Recognition of a Bacteroidota dephospho-CoA kinase by a small helical binder

A phenylalanine near the end of a short helix marked this site on dephospho-CoA kinase from Bacteroidota, amid a mixture of hydrophobic, polar and charged side chains. A 71-residue minibinder with three helices was varied against it. All structures and binding outcomes described here were computed rather than measured.

Target sequence: MLKIGITGGIGSGKSTAARFFEALGVPLYDADQRAKWLMQNDHKLQQDLMAAFGPDTYDPAGGLNRPYLAEKVFTDKAALAQLNALVHPAVKRDTQAWQAQMQQAGHPYCLKEAALIFEANLADQFDKIIVVTAPLELRISRVMARDQLTEAAVLARINNQWPEEEKIKRADYILENSSLEALQLQVQKLNQEISKLARSKPE

Starting binder: MKKKNKKKDKKDDEEFRELIKEIKEAAKSGDEDDEDEFFELIKKIAKILKEGDSEEVEFLFFIFVFLLGEE

This is the structural model for those sequences.
Amino acid sequence: MLKIGITGGIGSGKSTAARFFEALGVPLYDADQRAKWLMQNDHKLQQDLMAAFGPDTYDPAGGLNRPYLAEKVFTDKAALAQLNALVHPAVKRDTQAWQAQMQQAGHPYCLKEAALIFEANLADQFDKIIVVTAPLELRISRVMARDQLTEAAVLARINNQWPEEEKIKRADYILENSSLEALQLQVQKLNQEISKLARSKPE
Amino acid sequence: MKKKNKKKDKKDDEEFRELIKEIKEAAKSGDEDDEDEFFELIKKIAKILKEGDSEEVEFLFFIFVFLLGEE
């Protein structure tokens, strides 16, 4: 099974493209849902969290006391570091198990959406990387309308990211979001292409 | 020597509190494309915690989304 990353600059439509893949039955990794589930349902992690932060970390019904935990870790950087150190290994094991389940189910590839694949140096996690692009003027107008920002403010946010050209150079696949219909057709074609590649490459 | 470390820790504690405020404001938007701004703030938190590898930054992101998310 191939591990595919999908990214793009602000206003490119990377989330829209990811949803089109998901609609075709491509497994999309939802890391925040898995982390929530583990903190609320993994007994070993629950015991470790209670040992670290006290029994009030969970309410009497066994639900996570999020306001209590948030107050503990957002006022004390050492407490936040400790929470991360306890949760990280559990989520890492769960991610590996999820990927094994998707492979065993016969999925040719799985997808992960991440805005900062190149900026956070995450590229080595993926077999292939899809970059979603859009014309600069469309990106600016989309973000201005969505967030009610000035053009100058939108440009400042775009300039904090890698230039689109640098992402394109490193991409294995490029999707051009010139219109919703054109993007959807490209996703359908690329899904067929990646699926064929994955079935011709043993695990 | 200990005096230098206390001044750095106080500066880091102050920066941490300011970043938490910014993260909470960014989380109120609820827009998926605000993920980029949210990640930049999380990277700054990771630097203060001296947790700089890409996997640890990603986990901090999940923790903040979970603890700041509505139930």
């Amino acid at each position: 099974m191939l591990k595919i990353g999908i990214t793009g600059g602000i206003g490119s439509g990377k989330s829209t493209a990811a949803r089109f893949f998901e609609a075709l039955g491509v497994p999309l990794y939802d890391a925040d849902q898995r982390a929530k589930w583990l903190m609320q349902n993994d007994h070993k992690l629950q015991q470790d969290l209670m040992a670290a932060f006290g029994p009030d970390t969970y309410d009497p019904a066994g639900g996570l006391n999020r306001p209590y935990l948030a107050e503990k870790v957002f006022t004390d950087k050492a407490a936040l570091a400790q929470l991360n150190a306890l949760v990280h290994p559990a989520v890492k094991r769960d991610t590996q198990a999820w990927q094994a389940q998707m492979q065993q189910a016969g999925h040719p590839y799985c997808l992960k959406e991440a805005a900062l694949i190149f900026e956070a140096n995450l590229a080595d996690q993926f077999d292939k990387i899809i970059v979603v692009t859009a014309p600069l003027e469309l990106r600016i107008s989309r973000v201005m309308a969505r967030d009610q920002l000035t053009e100058a403010a939108v440009l400042a946010r775009i300039n904090n990211q890698w230039p689109e050209e640098e992402k394109i150079k490193r991409a294995d696949y490029i999707l051009e979001n010139s219109s919703l219909e054109a993007l959807q057709l490209q996703v359908q074609k690329l899904n067929q292409e990646i699926s064929k590649l994955a079935r011709s490459k043993p695990e | 020597m200990k005096k230098k470390n206390k001044k750095k820790d106080k500066k880091d504690d102050e920066e941490f509190r300011e970043l938490i405020k910014e993260i909470k404001e960014a989380a109120k938007s609820g827009d998926e494309d605000d993920e980029d701004e949210f990640f930049e703030l999380i990277k700054k938190i990771a630097k203060i915690l001296k947790e700089g590898d890409s996997e640890e930054v990603e986990f901090l992101f999940f923790i903040f989304v979970f603890l700041l998310g509505e139930e």

Every replacement was made in the binder, and each variant was built on, and compared with, the best design so far.

(1) G69Q and E71Y changed the binder's tail, where the Gly69 backbone had hydrogen-bonded to target Arg66 and Glu71 had grazed the same residue. According to the prediction, the variant held the target about as well as before, and it was not kept. Gln69 only brushed Arg66 and Tyr71 found no stable partner, so neither larger side chain seemed to offer much.

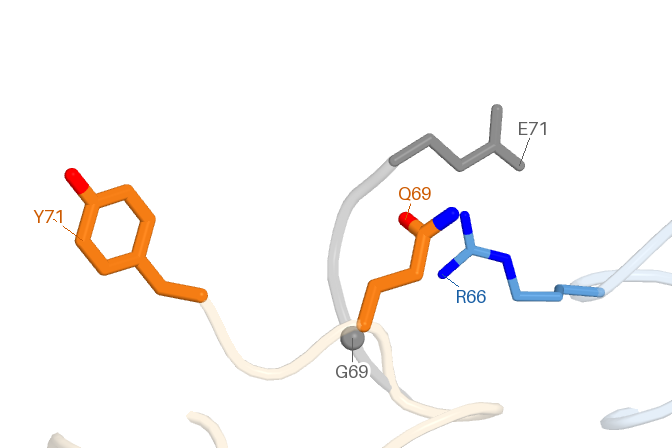
E71Y and G69Q near target Arg66, with the old binder overlaid on the new pose; old side chains are gray, new ones orange and target residues blue. Each close-up shows one of several predicted models, with close polar atoms joined by dashes; the text goes by what most predictions agree on, which may be fewer bonds.

(2) L68P and G69S replaced the leucine that ended helix 3 against target Phe74 and the glycine bonded to target Arg66. Compared with the starting design, the variant showed a large loss of predicted affinity. It could not be placed reliably on the target. Proline lacks a backbone NH and may have distorted the helix end, although the serine's effect was not separated.

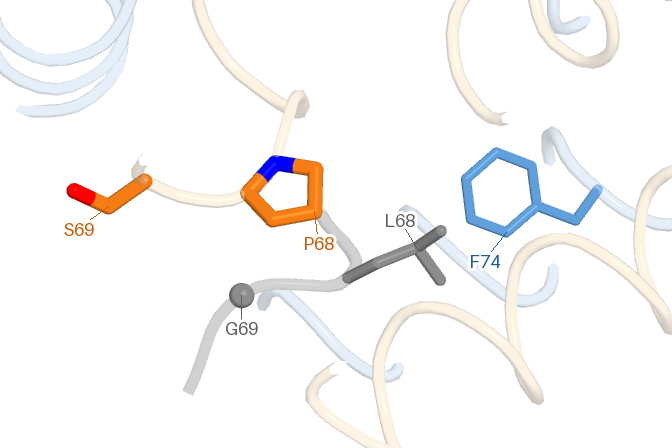
G69S and L68P near target Phe74, with the variant overlaid on the earlier pose.

(3) E58D and F59E altered helix 3, where Glu58 had formed a salt bridge with target Lys112 and Phe59 had rested against target His88 and Val91. The pair appeared detrimental to modelled binding. No dependable pose emerged. A shorter acid might have fallen short of the lysine, and a charge beside valine could have been costly to bury.

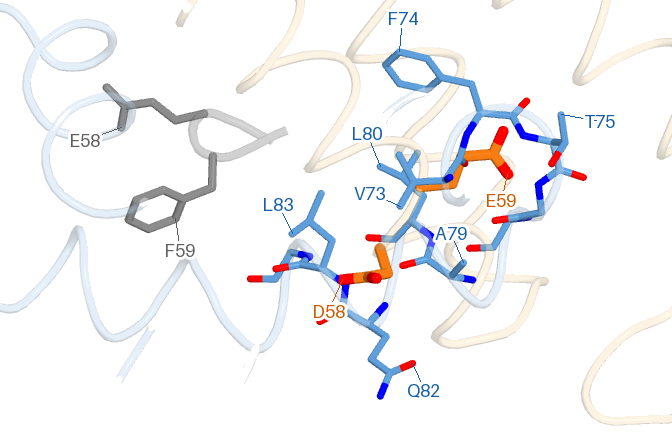
F59E and E58D, with the variant overlaid on the earlier pose and target Val73 to Lys77, Leu80 and Asn84 among the residues drawn.

(4) D36Q and E56S replaced two acids: Asp36 in helix 2 had hydrogen-bonded to target Gln161, while Glu56 in helix 3 had skimmed target Asn84 and His88. The change seemed to help greatly in the prediction, and this variant became the best design so far. Gln36 stayed against Gln161 and hydrogen-bonded to the backbone of target Asn160, while Ser56 remained in light contact. Binder Asp34 lost its salt bridge to target Arg157. Glutamine's reach and hydrogen-donating amide may have helped, as may shedding negative charge, but neither replacement was tested alone.

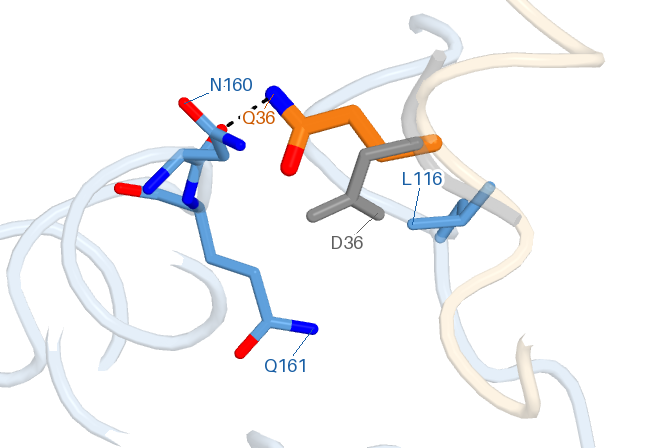
D36Q beside target Leu116, Asn160 and Gln161, with the old binder overlaid on the new pose.

(5) D33Y and L60R removed a helix 2 aspartate paired with target Arg157 and a helix 3 leucine lying against target Leu80 and Asn84. After these replacements, predicted affinity fell far below that of the best design so far. Tyr33 merely grazed Arg157, and Arg60 retained Asn84 but lost Leu80. Putting a charge where two leucines had met was a plausible cause, alongside the changes at position 33.

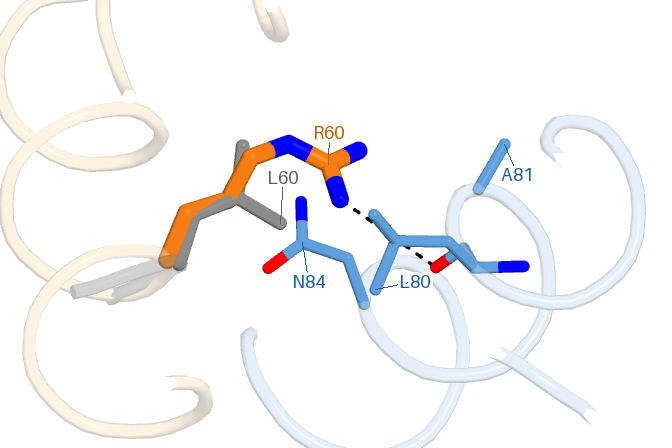
L60R beside target Leu80, Ala81 and Asn84.

(6) D12Y and E51R changed Asp12 in helix 1, at the fringe of target Lys77, and Glu51, a loop residue hydrogen-bonded to target Asn84. According to the prediction, the binder became much worse at holding the target. Tyr12 stayed marginal, Arg51 had no lasting contact, and binder Asp33 lost its salt bridge to target Arg157. These local changes did not clearly explain so large a drop.

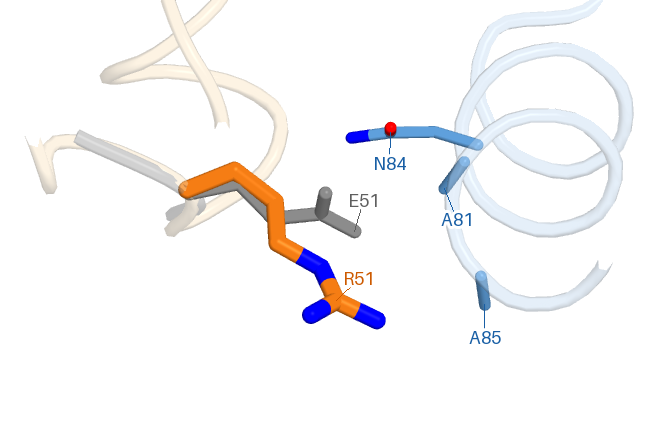
E51R near target Ala81, Asn84 and Ala85.

(7) D33E and L67V lengthened the acid paired with target Arg157 and shortened a helix 3 leucine touching target Leu69, Ala70 and Phe74. Against the best design so far, the variant showed a loss of computed affinity. Glu33 no longer formed the salt bridge, Val67 lost Leu69, and binder Glu51 lost its bond to target Asn84. Valine, smaller and less suited to helices, probably filled the hydrophobic patch less well.

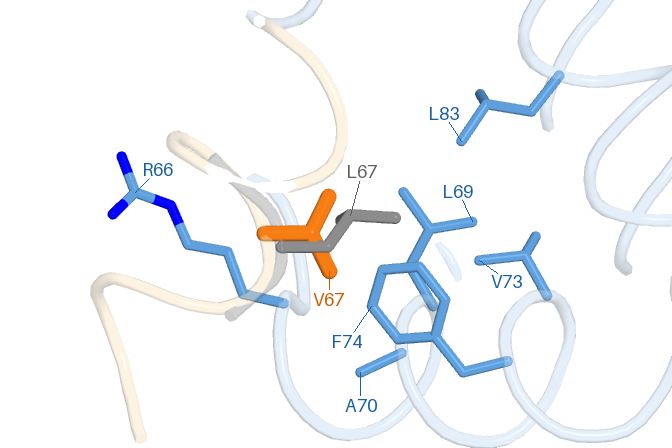
L67V among target Leu69, Ala70, Val73 and Phe74.

(8) D13Y and E71H replaced Asp13 in helix 1 and the terminal Glu71, which in this design formed salt bridges with target Lys77 and Arg66, respectively. The pair appeared harmful to predicted binding. Both new rings made only glancing contacts, and binder Asp9 also lost its salt bridge to Lys77. Since Glu71 had been replaced without penalty in variant 1, the lost pairing around Lys77 was the likelier cause.

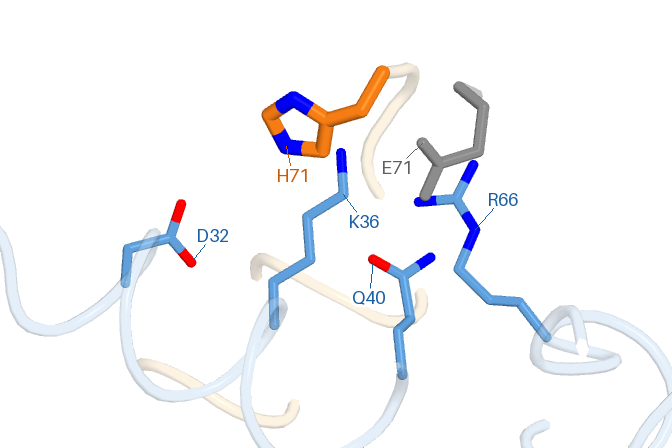
E71H near target Lys36, Gln40 and Arg66.

(9) F16L and E32R changed Phe16 in helix 1, which had spanned target Phe74, Asp76, Lys77 and Leu80, and Glu32 in helix 2, which had no regular partner. The change seemed to hurt badly in the model. Leu16 kept only Lys77 and Leu80, and Arg32 just reached target Asp32. The acids around Lys77 rearranged, and binder Asp33 lost its bridge to target Arg157. Leucine probably could not cover the surface that the broad ring had, though the charge reversal may also have mattered.

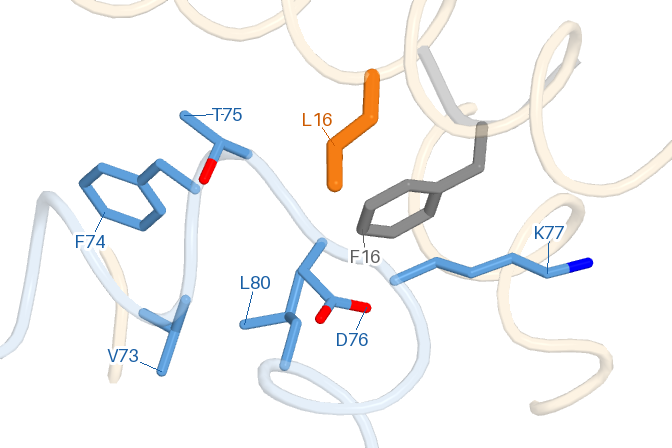
F16L beside target Phe74, Asp76, Lys77 and Leu80.

(10) E55K and F64Y altered helix 3, where Glu55 had paired with target Lys92 and Phe64 had nestled against target Phe74 and Leu80. Afterward, the binder was expected to have far lower affinity than the best design so far. Its position on the target was uncertain. Repulsion between lysines, a hydroxyl forced into a hydrophobic contact, or both could have been responsible.

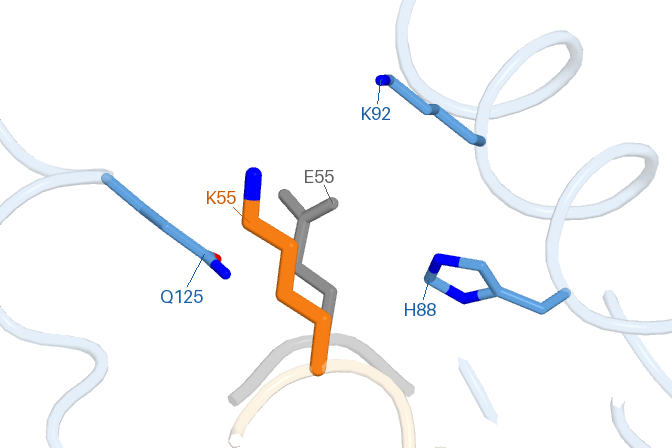
E55K near target His88, Lys92 and Gln125.

(11) F59T and F66Y replaced two helix 3 phenylalanines. Phe59 had touched target Val87, His88 and Val91; Phe66 had lain against target Lys36, Met39, Leu64 and Arg66. According to the prediction, the binder became much better at holding the target, and the variant was carried forward. Thr59 gave up Val91 but hydrogen-bonded to His88. Tyr66 kept the ring's contacts and added a hydrogen bond to target Gln40, while binder Ser56 gained a backbone bond to target Asn84. Each new hydroxyl thus had a polar partner, which likely favored the pair, though their shares were unknown.

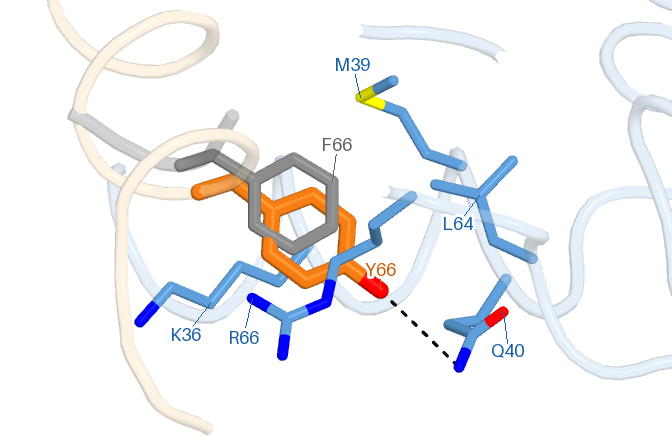
F66Y among target Lys36, Met39, Gln40, Leu64 and Arg66.

(12) D31L and F39H replaced a loop aspartate, paired with target Arg157 but close to target Asp147, and a helix 2 phenylalanine resting on target Leu116 and Ala120. Relative to the new best design, the variant showed a steep loss of predicted affinity. The binder shifted, Leu31 had no stable contact, and His39 exchanged Ala120 for target Glu119. Binder Asp13 also lost its bridge to target Lys77. Broken ion pairs and a more polar ring at a hydrophobic spot may both have contributed.

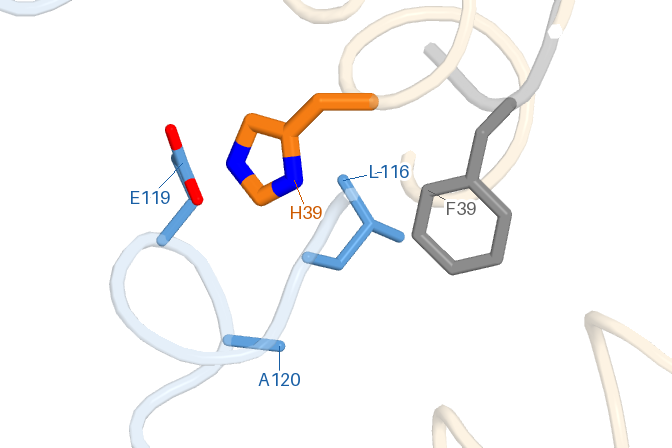
F39H beside target Leu116, Glu119 and Ala120, with the old binder overlaid on the new pose.

(13) S56L and L67S exchanged polar and hydrophobic character along helix 3. Ser56 had hydrogen-bonded to target Asn84 and touched His88; Leu67 had contacted target Arg66, Leu69, Ala70 and Phe74. The pair appeared severely detrimental to computed binding. No trustworthy pose was found. Leucine could not make the serine's side-chain hydrogen bond, and serine presumably left the hydrophobic patch underfilled.

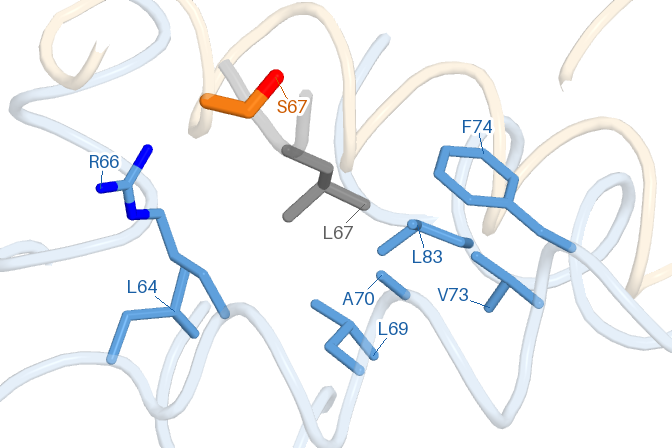
L67S near target Leu69, Ala70 and Phe74, with the variant overlaid on the earlier pose.

(14) I63T and F64I changed the middle of helix 3, where Ile63 had met target Leu83, Asn84 and Val87, and Phe64 had met target Phe74 and Leu80. The change seemed to do little to predicted binding and was not retained. Thr63 touched target Met39 and Leu83, while Ile64 kept only Phe74. Both positions apparently tolerated smaller side chains, with position 64 remaining nonpolar.

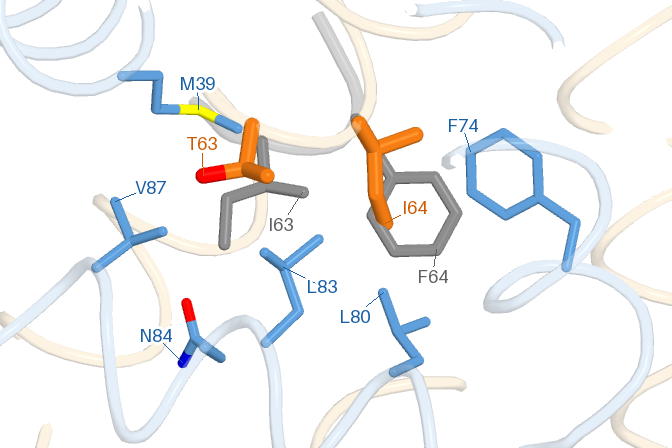
I63T and F64I among target Met39, Phe74, Leu80, Leu83, Asn84 and Val87.

(15) Q36A and L67Y replaced the glutamine that touched target Glu119 and Gln161 and bonded to Asn160, and the leucine beside target Leu69, Ala70 and Phe74. After these replacements, modelled affinity fell below that of the best design so far. Ala36 lost the hydrogen bond. Tyr67 additionally reached target Met39, but binder Leu68 left Phe74, and binder Gly69 and Glu71 lost backbone bonds to target Arg66. The bulkier ring may have displaced the tail, compounding the loss at position 36.

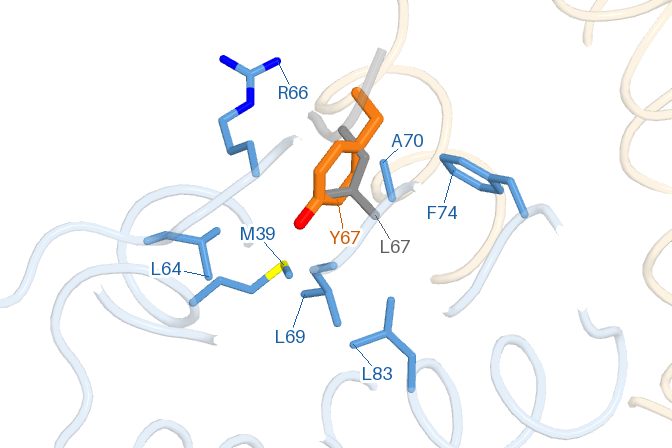
L67Y among target Met39, Arg66, Leu69, Ala70 and Phe74.

(16) D33G and E51I replaced Asp33, by then touching target Ile10 and paired with Arg146 close to Asp147, and Glu51, which only skirted target Ala81 and Asn84. According to the prediction, the variant held the target about equally well, and it was not adopted. Gly33 made only faint contacts, while Ile51 settled against Asn84. The lost salt bridge may have been offset by relief from the neighboring target acid or by the isoleucine's contact.

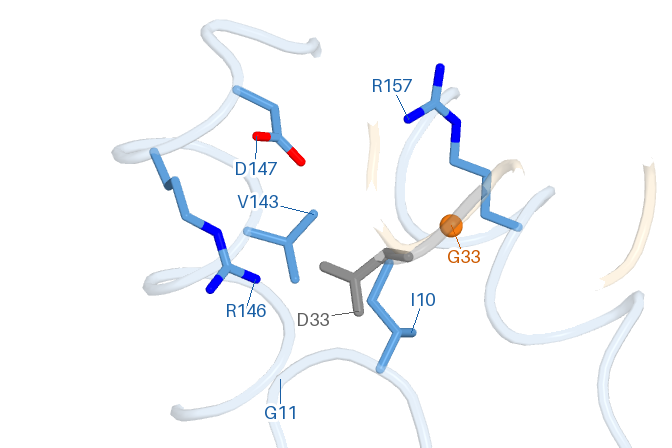
D33G near target Ile10, Arg146, Asp147 and Arg157.

The best design overall was variant 11, carrying D36Q, E56S, F59T and F66Y. Its interface was confidently modelled, and its predicted binding was far better than that of the starting design.

Final binder: MKKKNKKKDKKDDEEFRELIKEIKEAAKSGDEDDEQEFFELIKKIAKILKEGDSESVETLFFIFVYLLGEE

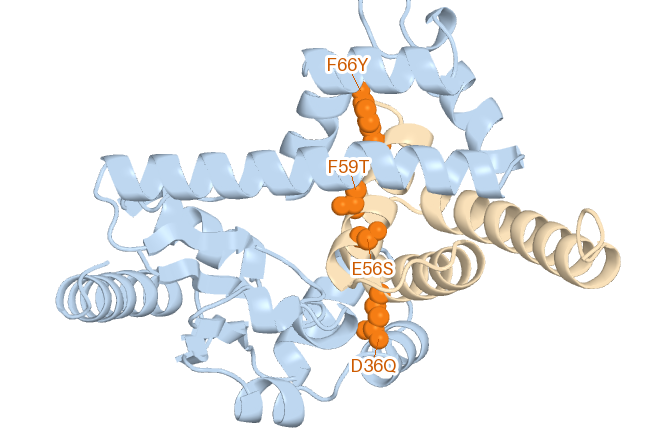
The final complex, with the target pale blue, the binder pale orange and the side chains that differ from the start shown as orange spheres.

Although replacements were always tested in pairs, the predictions favored a consistent arrangement. The hydrophobic surface around target Phe74 and Leu80 was best covered by a broad ring at binder position 16, leucines at 60, 67 and 68, and a nonpolar residue at 64. Binder Phe39 covered a separate patch at target Leu116 and Ala120. Polar target groups suited neutral hydrogen-bonding partners on the binder: Gln36 for the Asn160 backbone, Ser56 for Asn84, Thr59 for His88 and Tyr66 for Gln40. The favored designs also kept binder acids at 13, 31, 55 and 58, facing target Lys77, Arg157, Lys92 and Lys112, whereas positions 33 and 63 allowed some latitude. The predictions argued against removing those acids, placing charged or polar groups against the hydrophobic patches, resizing Leu67, or putting proline at the end of helix 3.